Redesigning a nanobody against a thioredoxin-like protein

A tyrosine lay at the heart of the modeled binding site, beside a phenylalanine and within reach of the nanobody's long third binding loop, CDR3. The target was a thioredoxin-like fold domain-containing protein from a Chloroflexota bacterium, possibly just one domain of it. All structures here were computed, and every effect on binding is a prediction drawn from them, not a measurement.

Target sequence: MPILDEKTIASLHERLSGRLPGPVELRLYRRPDTGRLALPPGVGCRTCAAAEELAGALVEAASGIISLEVIDVSATPDSPVRDVPTLTVGTPGSEHRIRFQGLPIGYEFAVLLDAVERVSSSDPGLRPEHVEQLSTLPQVTELLVFVTPNCSYCPAASAMANRMALADSNFRSIVVEANEFPELSDQFGVQGVPQTVVNRSAIFVGALPPAAFVERVLQLVGGDRERASPN

Starting nanobody: QVQLQESGGGLVQAGGSLRLSCAASGSTSSIIEMGWYRQAPGKEREFVAGIHFLGITNYADSVKGRFTISRDNDTVYLQMNSLKPEDTAVYYCAAMPLFLEDDLGGSEYWGQGTQVTVSS

Predicted starting complex, target first:
């Protein structure tokens, strides 16, 4: 049963009312709870049920504007997404370029709401000159942003990465809850959050003001990469 | 607007227990998560425990198994057992809003803090 109380759902509905002009699709990749006593490391999904409840609450609060597709990765061997839970946000029927890997709670729930509102309005909330600069890049750019739910600075990175992915079809944003995916976090040496990884190679740690975040990513993709320092 | 009122701090011997409370009032339907942070002298404020509106709890590694966060409506409790001198700090209640500010700056509500002192 969802634990969202009636006041919280009403607050979500009231806030989202009039702010969602267009339809939004959520896609949840999950693995069912098998009820088995023990699972091998990395096989279970402790947070999939909560992710489904969270996504369902958004559908309920947004009366027919937000839709949800649930994909059981165990029943879908060809799924391009294997890490669970993963919640993606996009327009209906599109490739979703915004992903939340792990349970987006705490500060990251507000980032999820921001992604929903931006997708619905088709307004990434970026400066026009930055949107133009993104459009000149010919290569696909992946932004992997490591966060934790209690990180008050993390939305400055995760929301901005999502907005960049909305603004330009060559950008992908994957917001990763670092504690739920320790092997991936170890792969990139995550010791502090937020940490942003561009194309799985260039890394910077910490929050930046919104315009500086975009400019740092552009520098790392564009050709100033060798002059950018960590952080 | 949300106001947070902490209580329950104090002086306790090592191995003892304390229970902190944080009552939220005002526009509490705009809160997504409540939790506790602490700050020892000369150190940065650090996360201790949080409880999300879905009932999901998170704990810092340093307090797992010893501290328990719980919620009853708009009041959050922190049960602190097996206290150690290194738990000595000012404990702050915090509440996280549902929605981001337009500039993406995090907006938090904080209590004024309550001192917890654990003597050896």

Numbering runs sequentially along each chain, without an antibody scheme. The tyrosine was the target's Tyr107, and the phenylalanine its Phe109. Each round made one substitution in the incumbent, the best design so far, and was judged against it.

The first round put leucine in place of Phe99, a CDR3 residue that rested against the target's Arg15 and Leu113. Predicted binding was reduced. The variant could not be placed reliably on the target, so its contacts were unknown, though the smaller side chain may have covered less surface than the ring.

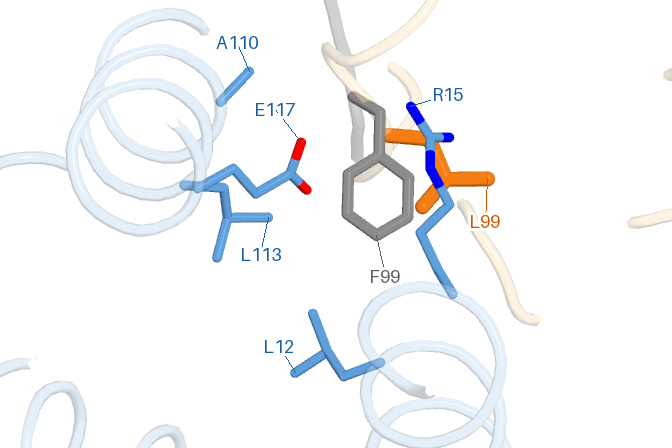
Leucine (new, orange) in place of Phe99 (old, gray), overlaid on the earlier pose, with target residues including Arg15 and Leu113 in blue. The close-ups each come from a single predicted structure, whose polar contacts are dashed; the discussion ignores those that don't recur across predictions.

Next came valine in place of Leu104, which reached from CDR3 to the target's Ala159, Met160 and Arg163. This variant came out behind in the prediction. Its binding geometry was uncertain, but valine is shorter and branches close to the backbone, so it plausibly fitted that helix less well.

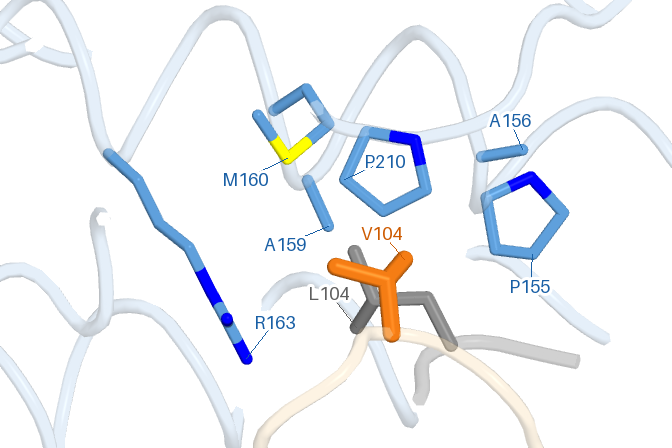
Valine in place of Leu104, near the target's Ala159, Met160 and Arg163.

Valine was then tried in place of Leu100, a CDR3 residue lying on the target's Ala110, Val111, Asp114 and Pro155. Predicted affinity decreased, and no dependable arrangement of the complex emerged. Shortening the side chain may have given up nonpolar contact while offering nothing in exchange.

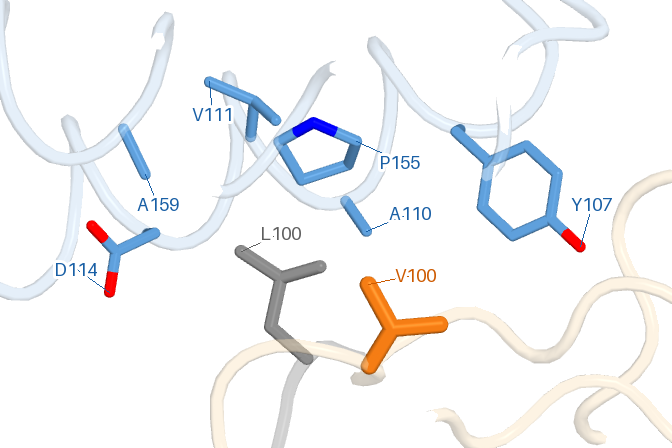
Valine in place of Leu100, overlaid on the earlier pose near the target's Ala110, Val111, Asp114 and Pro155.

The fourth round put leucine in place of Glu108, late in CDR3, where the glutamate both leaned on the target's Tyr107 and hydrogen-bonded to it. The substitution was predicted to strengthen binding, and it joined the incumbent. Leucine lost the hydrogen bond but stayed against the tyrosine, while the binder's Gly106 gained a backbone-to-backbone hydrogen bond with the target's Ser152. A nonpolar neighbor probably suited the ring better than a charged group that is costly to pull out of water.

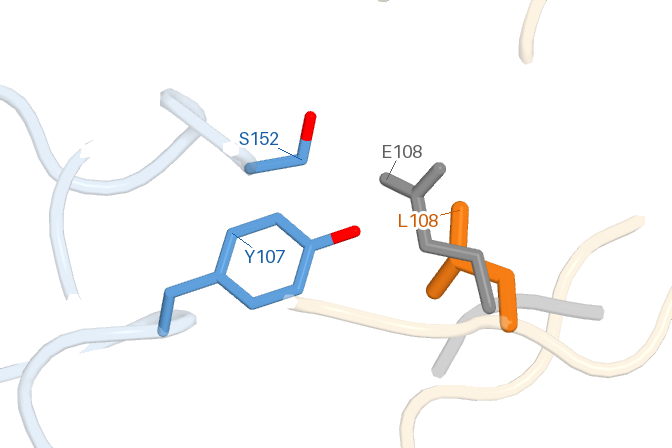
Leucine in place of Glu108, beside the target's Tyr107 and Ser152.

Glutamate in place of Leu100 followed, bringing a charge to the position that touched the target's Ala110, Val111, Asp114 and Pro155. Predicted affinity increased sharply, and the substitution was carried forward. The pose shifted, and Glu100 formed salt bridges with the target's Arg15 and Arg19. The binder's Phe99 moved from Arg15 to Tyr107, and its Leu104 left Ala159 for much of the patch that Leu100 had vacated. Charge pairing, which neither leucine nor valine could offer, likely drove the gain, although the rearrangement may have contributed.

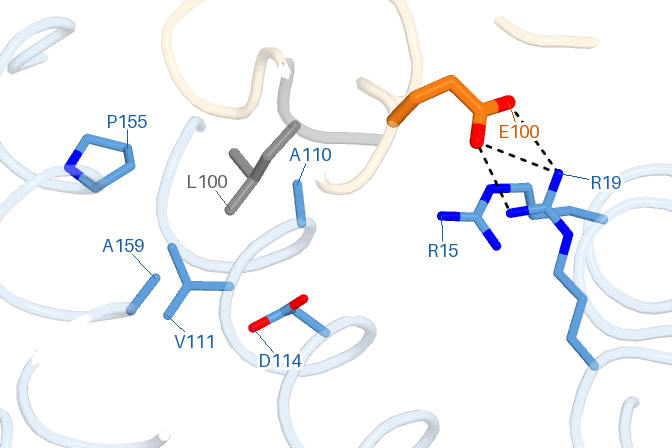
Glutamate in place of Leu100, with the target's Arg15, Arg19, Ala110 and Asp114.

The sixth round put valine in place of Gly105, a CDR3 residue that only grazed the target's Tyr107, Ser152 and Pro155. Predicted binding was greatly reduced. Valine just brushed Ser152, and both salt bridges from the binder's Glu100 disappeared. A bulky branch next to the backbone may have forced the loop out of shape, with consequences several residues away.

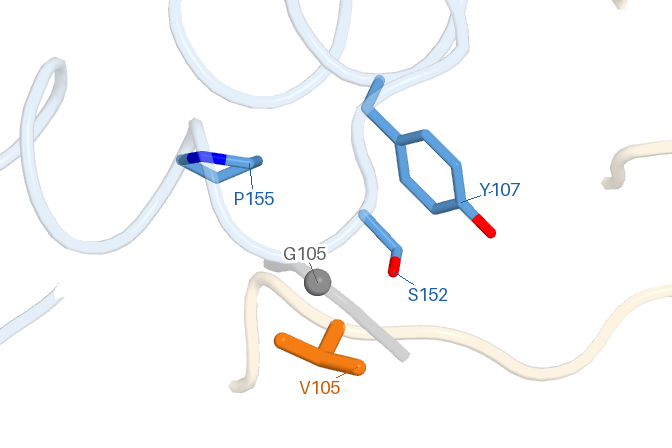
Valine in place of Gly105, near the target's Tyr107, Ser152 and Pro155.

In CDR1, leucine went in place of Ser29, which lay against the target's Lys7 and hydrogen-bonded through its backbone to Ser11. The variant came out far behind in the prediction, with no trustworthy model of its contacts. One possibility is that a larger, greasy side chain prevented the close approach to this polar stretch of helix.

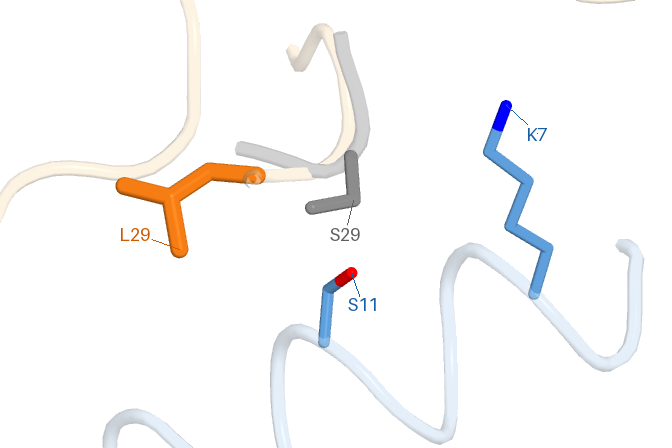
Leucine in place of Ser29, overlaid on the earlier pose beside the target's Lys7 and Ser11.

Methionine was tried in place of Leu104, which by then sat on the target's Ala110, Asp114 and Pro155. This was predicted to weaken binding considerably. Methionine touched Pro155 and Ala159 but left Ala110 and Asp114, and the binder's Glu101 lost a backbone hydrogen bond to the target's Arg163. Since valine had also fallen behind, albeit in the earlier pose, leucine's particular shape seemed to matter beyond its hydrophobicity.

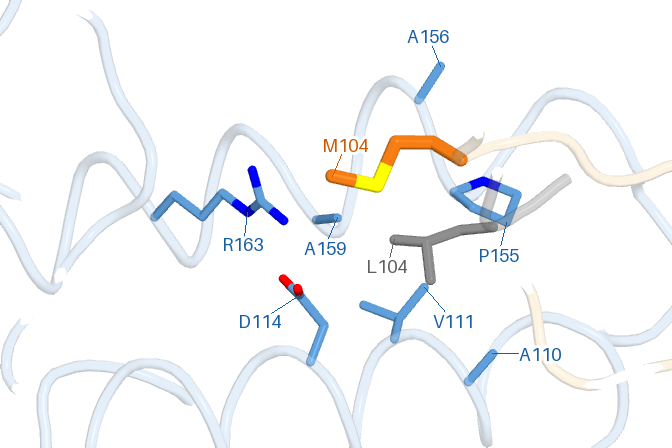
Methionine in place of Leu104, with the target's Ala110, Asp114, Pro155 and Ala159.

The ninth round turned to CDR2, with threonine in place of Ile56, whose neighbors on the target were Ala50, Leu103 and Ile105. Predicted affinity decreased steeply, and the variant's position on the target was left in doubt. Threonine keeps isoleucine's branching but is smaller and carries a hydroxyl, probably a poor match for such nonpolar surroundings.

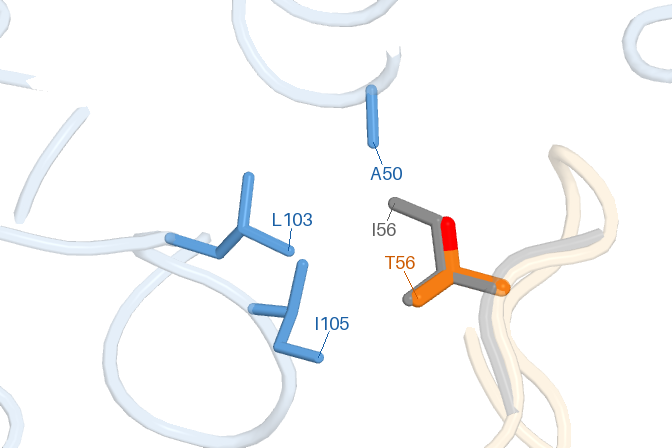
Threonine in place of Ile56, overlaid on the earlier pose near the target's Ala50, Leu103 and Ile105.

Asparagine then went in place of Gly105, the glycine in light contact with the target's Tyr107, Ser152 and Pro155. Predicted binding was reduced. Asparagine settled against Tyr107 and Pro155 and hydrogen-bonded to the backbone of Ser152, and the binder's Phe99 gained a backbone hydrogen bond to Arg15. However, the binder's Leu104 came off Pro155, and its Glu101 and Gly106 lost backbone hydrogen bonds to Arg163 and Tyr107. As with valine, accommodating a side chain this large appeared to cost the rest of the loop more than it earned.

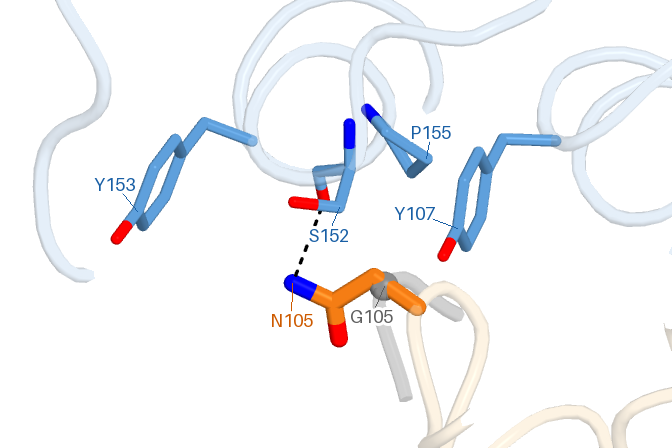
Asparagine in place of Gly105, near the target's Tyr107, Ser152 and Pro155.

The next substitution was leucine in place of Ile32, the CDR1 residue resting on the target's Phe109. It was predicted to destabilize the complex markedly. Leucine turned up at the target's Pro155 instead, while the binder's Ile56 parted from Leu103 and Ile105, and its Leu98 from Leu113. Such scattered losses suggested that the nanobody had been reseated, though the contacts did not explain why merely moving a branch would do so much.

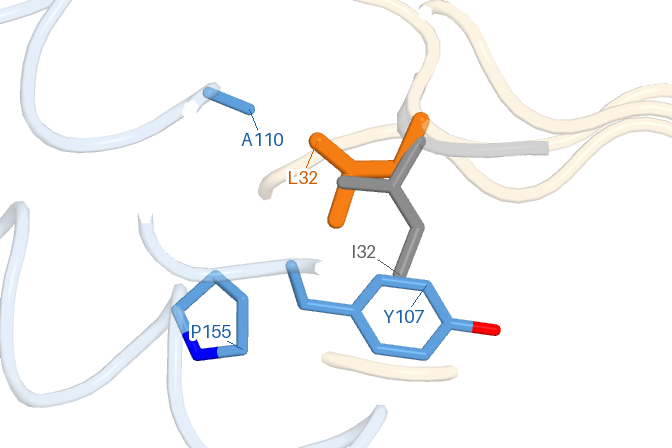
Leucine in place of Ile32, with the old binder overlaid on the new pose near the target's Tyr107, Ala110 and Pro155.

The twelfth round put arginine in place of the binder's Leu54, a CDR2 residue touching the target's Leu4, Glu53 and Leu54. Predicted affinity decreased substantially, and the modeling settled on no reliable complex. Although the target's Glu53 offered an opposite charge, arginine may have been too long and polar to sit between the target's leucines.

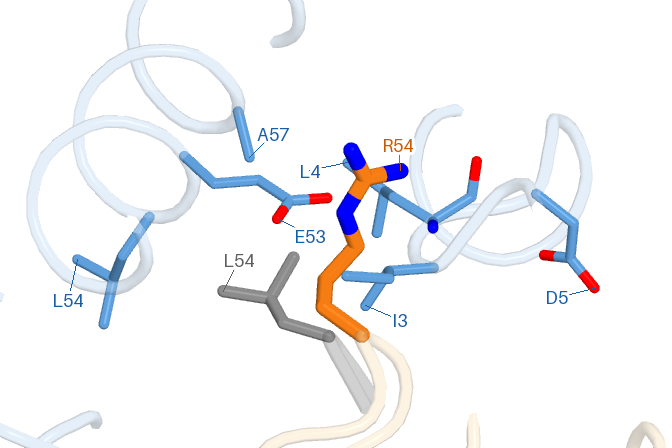
Arginine in place of the binder's Leu54, overlaid on the earlier pose near the target's Leu4, Glu53 and Leu54.

Isoleucine was tried in place of Phe99, whose ring now lay against the target's Tyr107. The variant came out well behind in the prediction. Isoleucine touched Tyr107 and Ala110 and made a backbone hydrogen bond to Arg15, but the binder's Leu104 lost Pro155 and its Glu101 lost the hydrogen bond to Arg163. Together with the earlier leucine result, this suggested that a broad aromatic ring supported the loop better than a smaller aliphatic group.

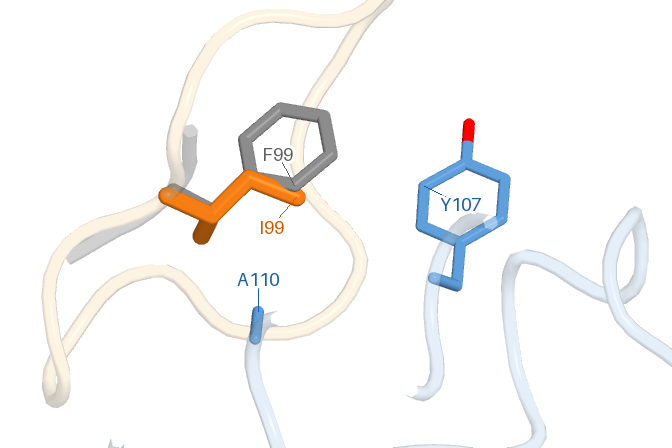
Isoleucine in place of Phe99, beside the target's Tyr107 and Ala110.

Then came phenylalanine in place of the binder's Leu54, again at the contact with the target's Leu4, Glu53 and Leu54. Predicted binding was reduced by a wide margin. The pose was too uncertain to interpret. Still, a large nonpolar residue had now fallen behind just as a large charged one had, which pointed toward limited room.

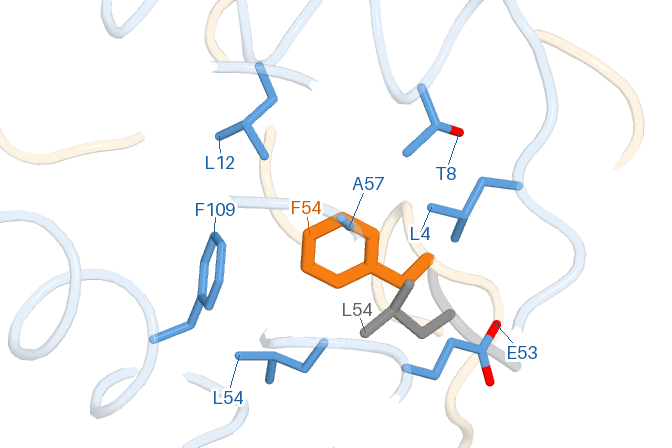
Phenylalanine in place of the binder's Leu54, near the target's Leu4, Glu53, Leu54 and Ala57.

The fifteenth round put phenylalanine in place of His52, a CDR2 residue lying against the target's Ile105. The substitution was predicted to stabilize the complex, and the variant became the incumbent. Phe52 kept Ile105 and also touched the target's Gly106 and Phe109. The binder's Phe53 left Phe109 and picked up Asp5, Ile9 and Ala57, while its Ile56 lost Leu103 and its Glu33 lost a hydrogen bond to the target's Gly106 backbone. A wholly nonpolar ring probably filled this hydrophobic spot better than histidine, enough to outweigh the losses.

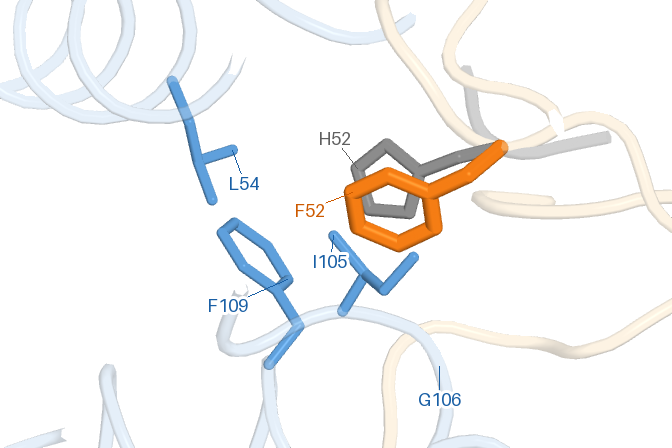
Phenylalanine in place of His52, with the target's Leu54, Ile105, Gly106 and Phe109.

Alanine went in place of Gly105, which still only skimmed the target's Tyr107, Ser152 and Pro155. Predicted binding was essentially unchanged, so the incumbent kept its glycine. Alanine made fuller contact with those residues, and the binder's Phe99 reached Ala110, but its Leu104 lost Pro155 and its Gly106 lost the backbone hydrogen bond to Tyr107. A methyl group seemed small enough for gains and losses to balance, unlike the side chains of valine and asparagine.

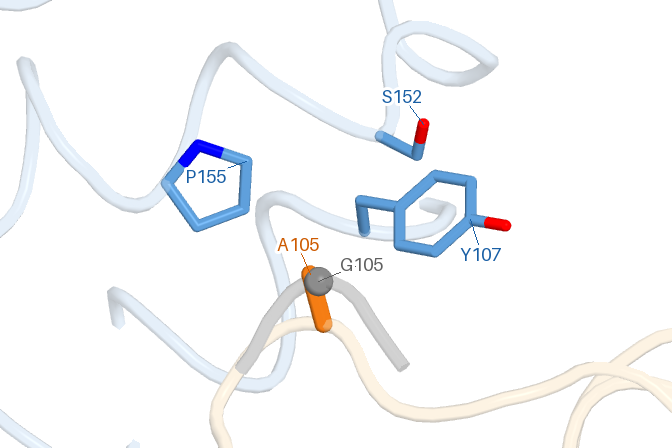
Alanine in place of Gly105, near the target's Tyr107, Ser152 and Pro155.

The best design overall carried leucine in place of Glu108, glutamate in place of Leu100 and phenylalanine in place of His52. It came out far ahead of the starting nanobody in the prediction, with a confidently modeled interface.

Final nanobody: QVQLQESGGGLVQAGGSLRLSCAASGSTSSIIEMGWYRQAPGKEREFVAGIFFLGITNYADSVKGRFTISRDNDTVYLQMNSLKPEDTAVYYCAAMPLFEEDDLGGSLYWGQGTQVTVSS

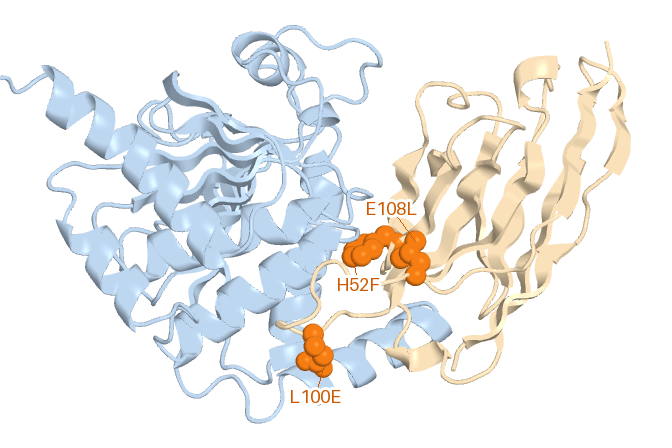
The whole final complex, with the target in pale blue, the binder in pale orange and the side chains that differ from the start as orange spheres.

For this target, the predictions favored nonpolar cover over the center of the site and charge pairing alongside it. The target's Tyr107 was best served by an aromatic ring at binder position 99 and leucine at 108. Its Ile105 and Phe109 lay under a hydrophobic group comprising phenylalanine at 52 and isoleucines at 32 and 56. Its Arg15 and Arg19 rewarded an acidic residue at 100, the largest predicted gain. The final model also paired the binder's framework Arg71 and Asp74 with the target's Asp5 and Lys7, though no round tested those bridges.

Elsewhere, the predictions favored exact fit: leucine at binder positions 54 and 104, the small serine at 29, and glycine or alanine at 105. They argued against extra bulk at 29, 54 and 105, a polar residue at 56, and losing the ring at 99. Even swaps among similar hydrophobic residues at 32 and 104 were predicted to be costly, so matching the shape of the target's surface counted as well as matching its chemistry.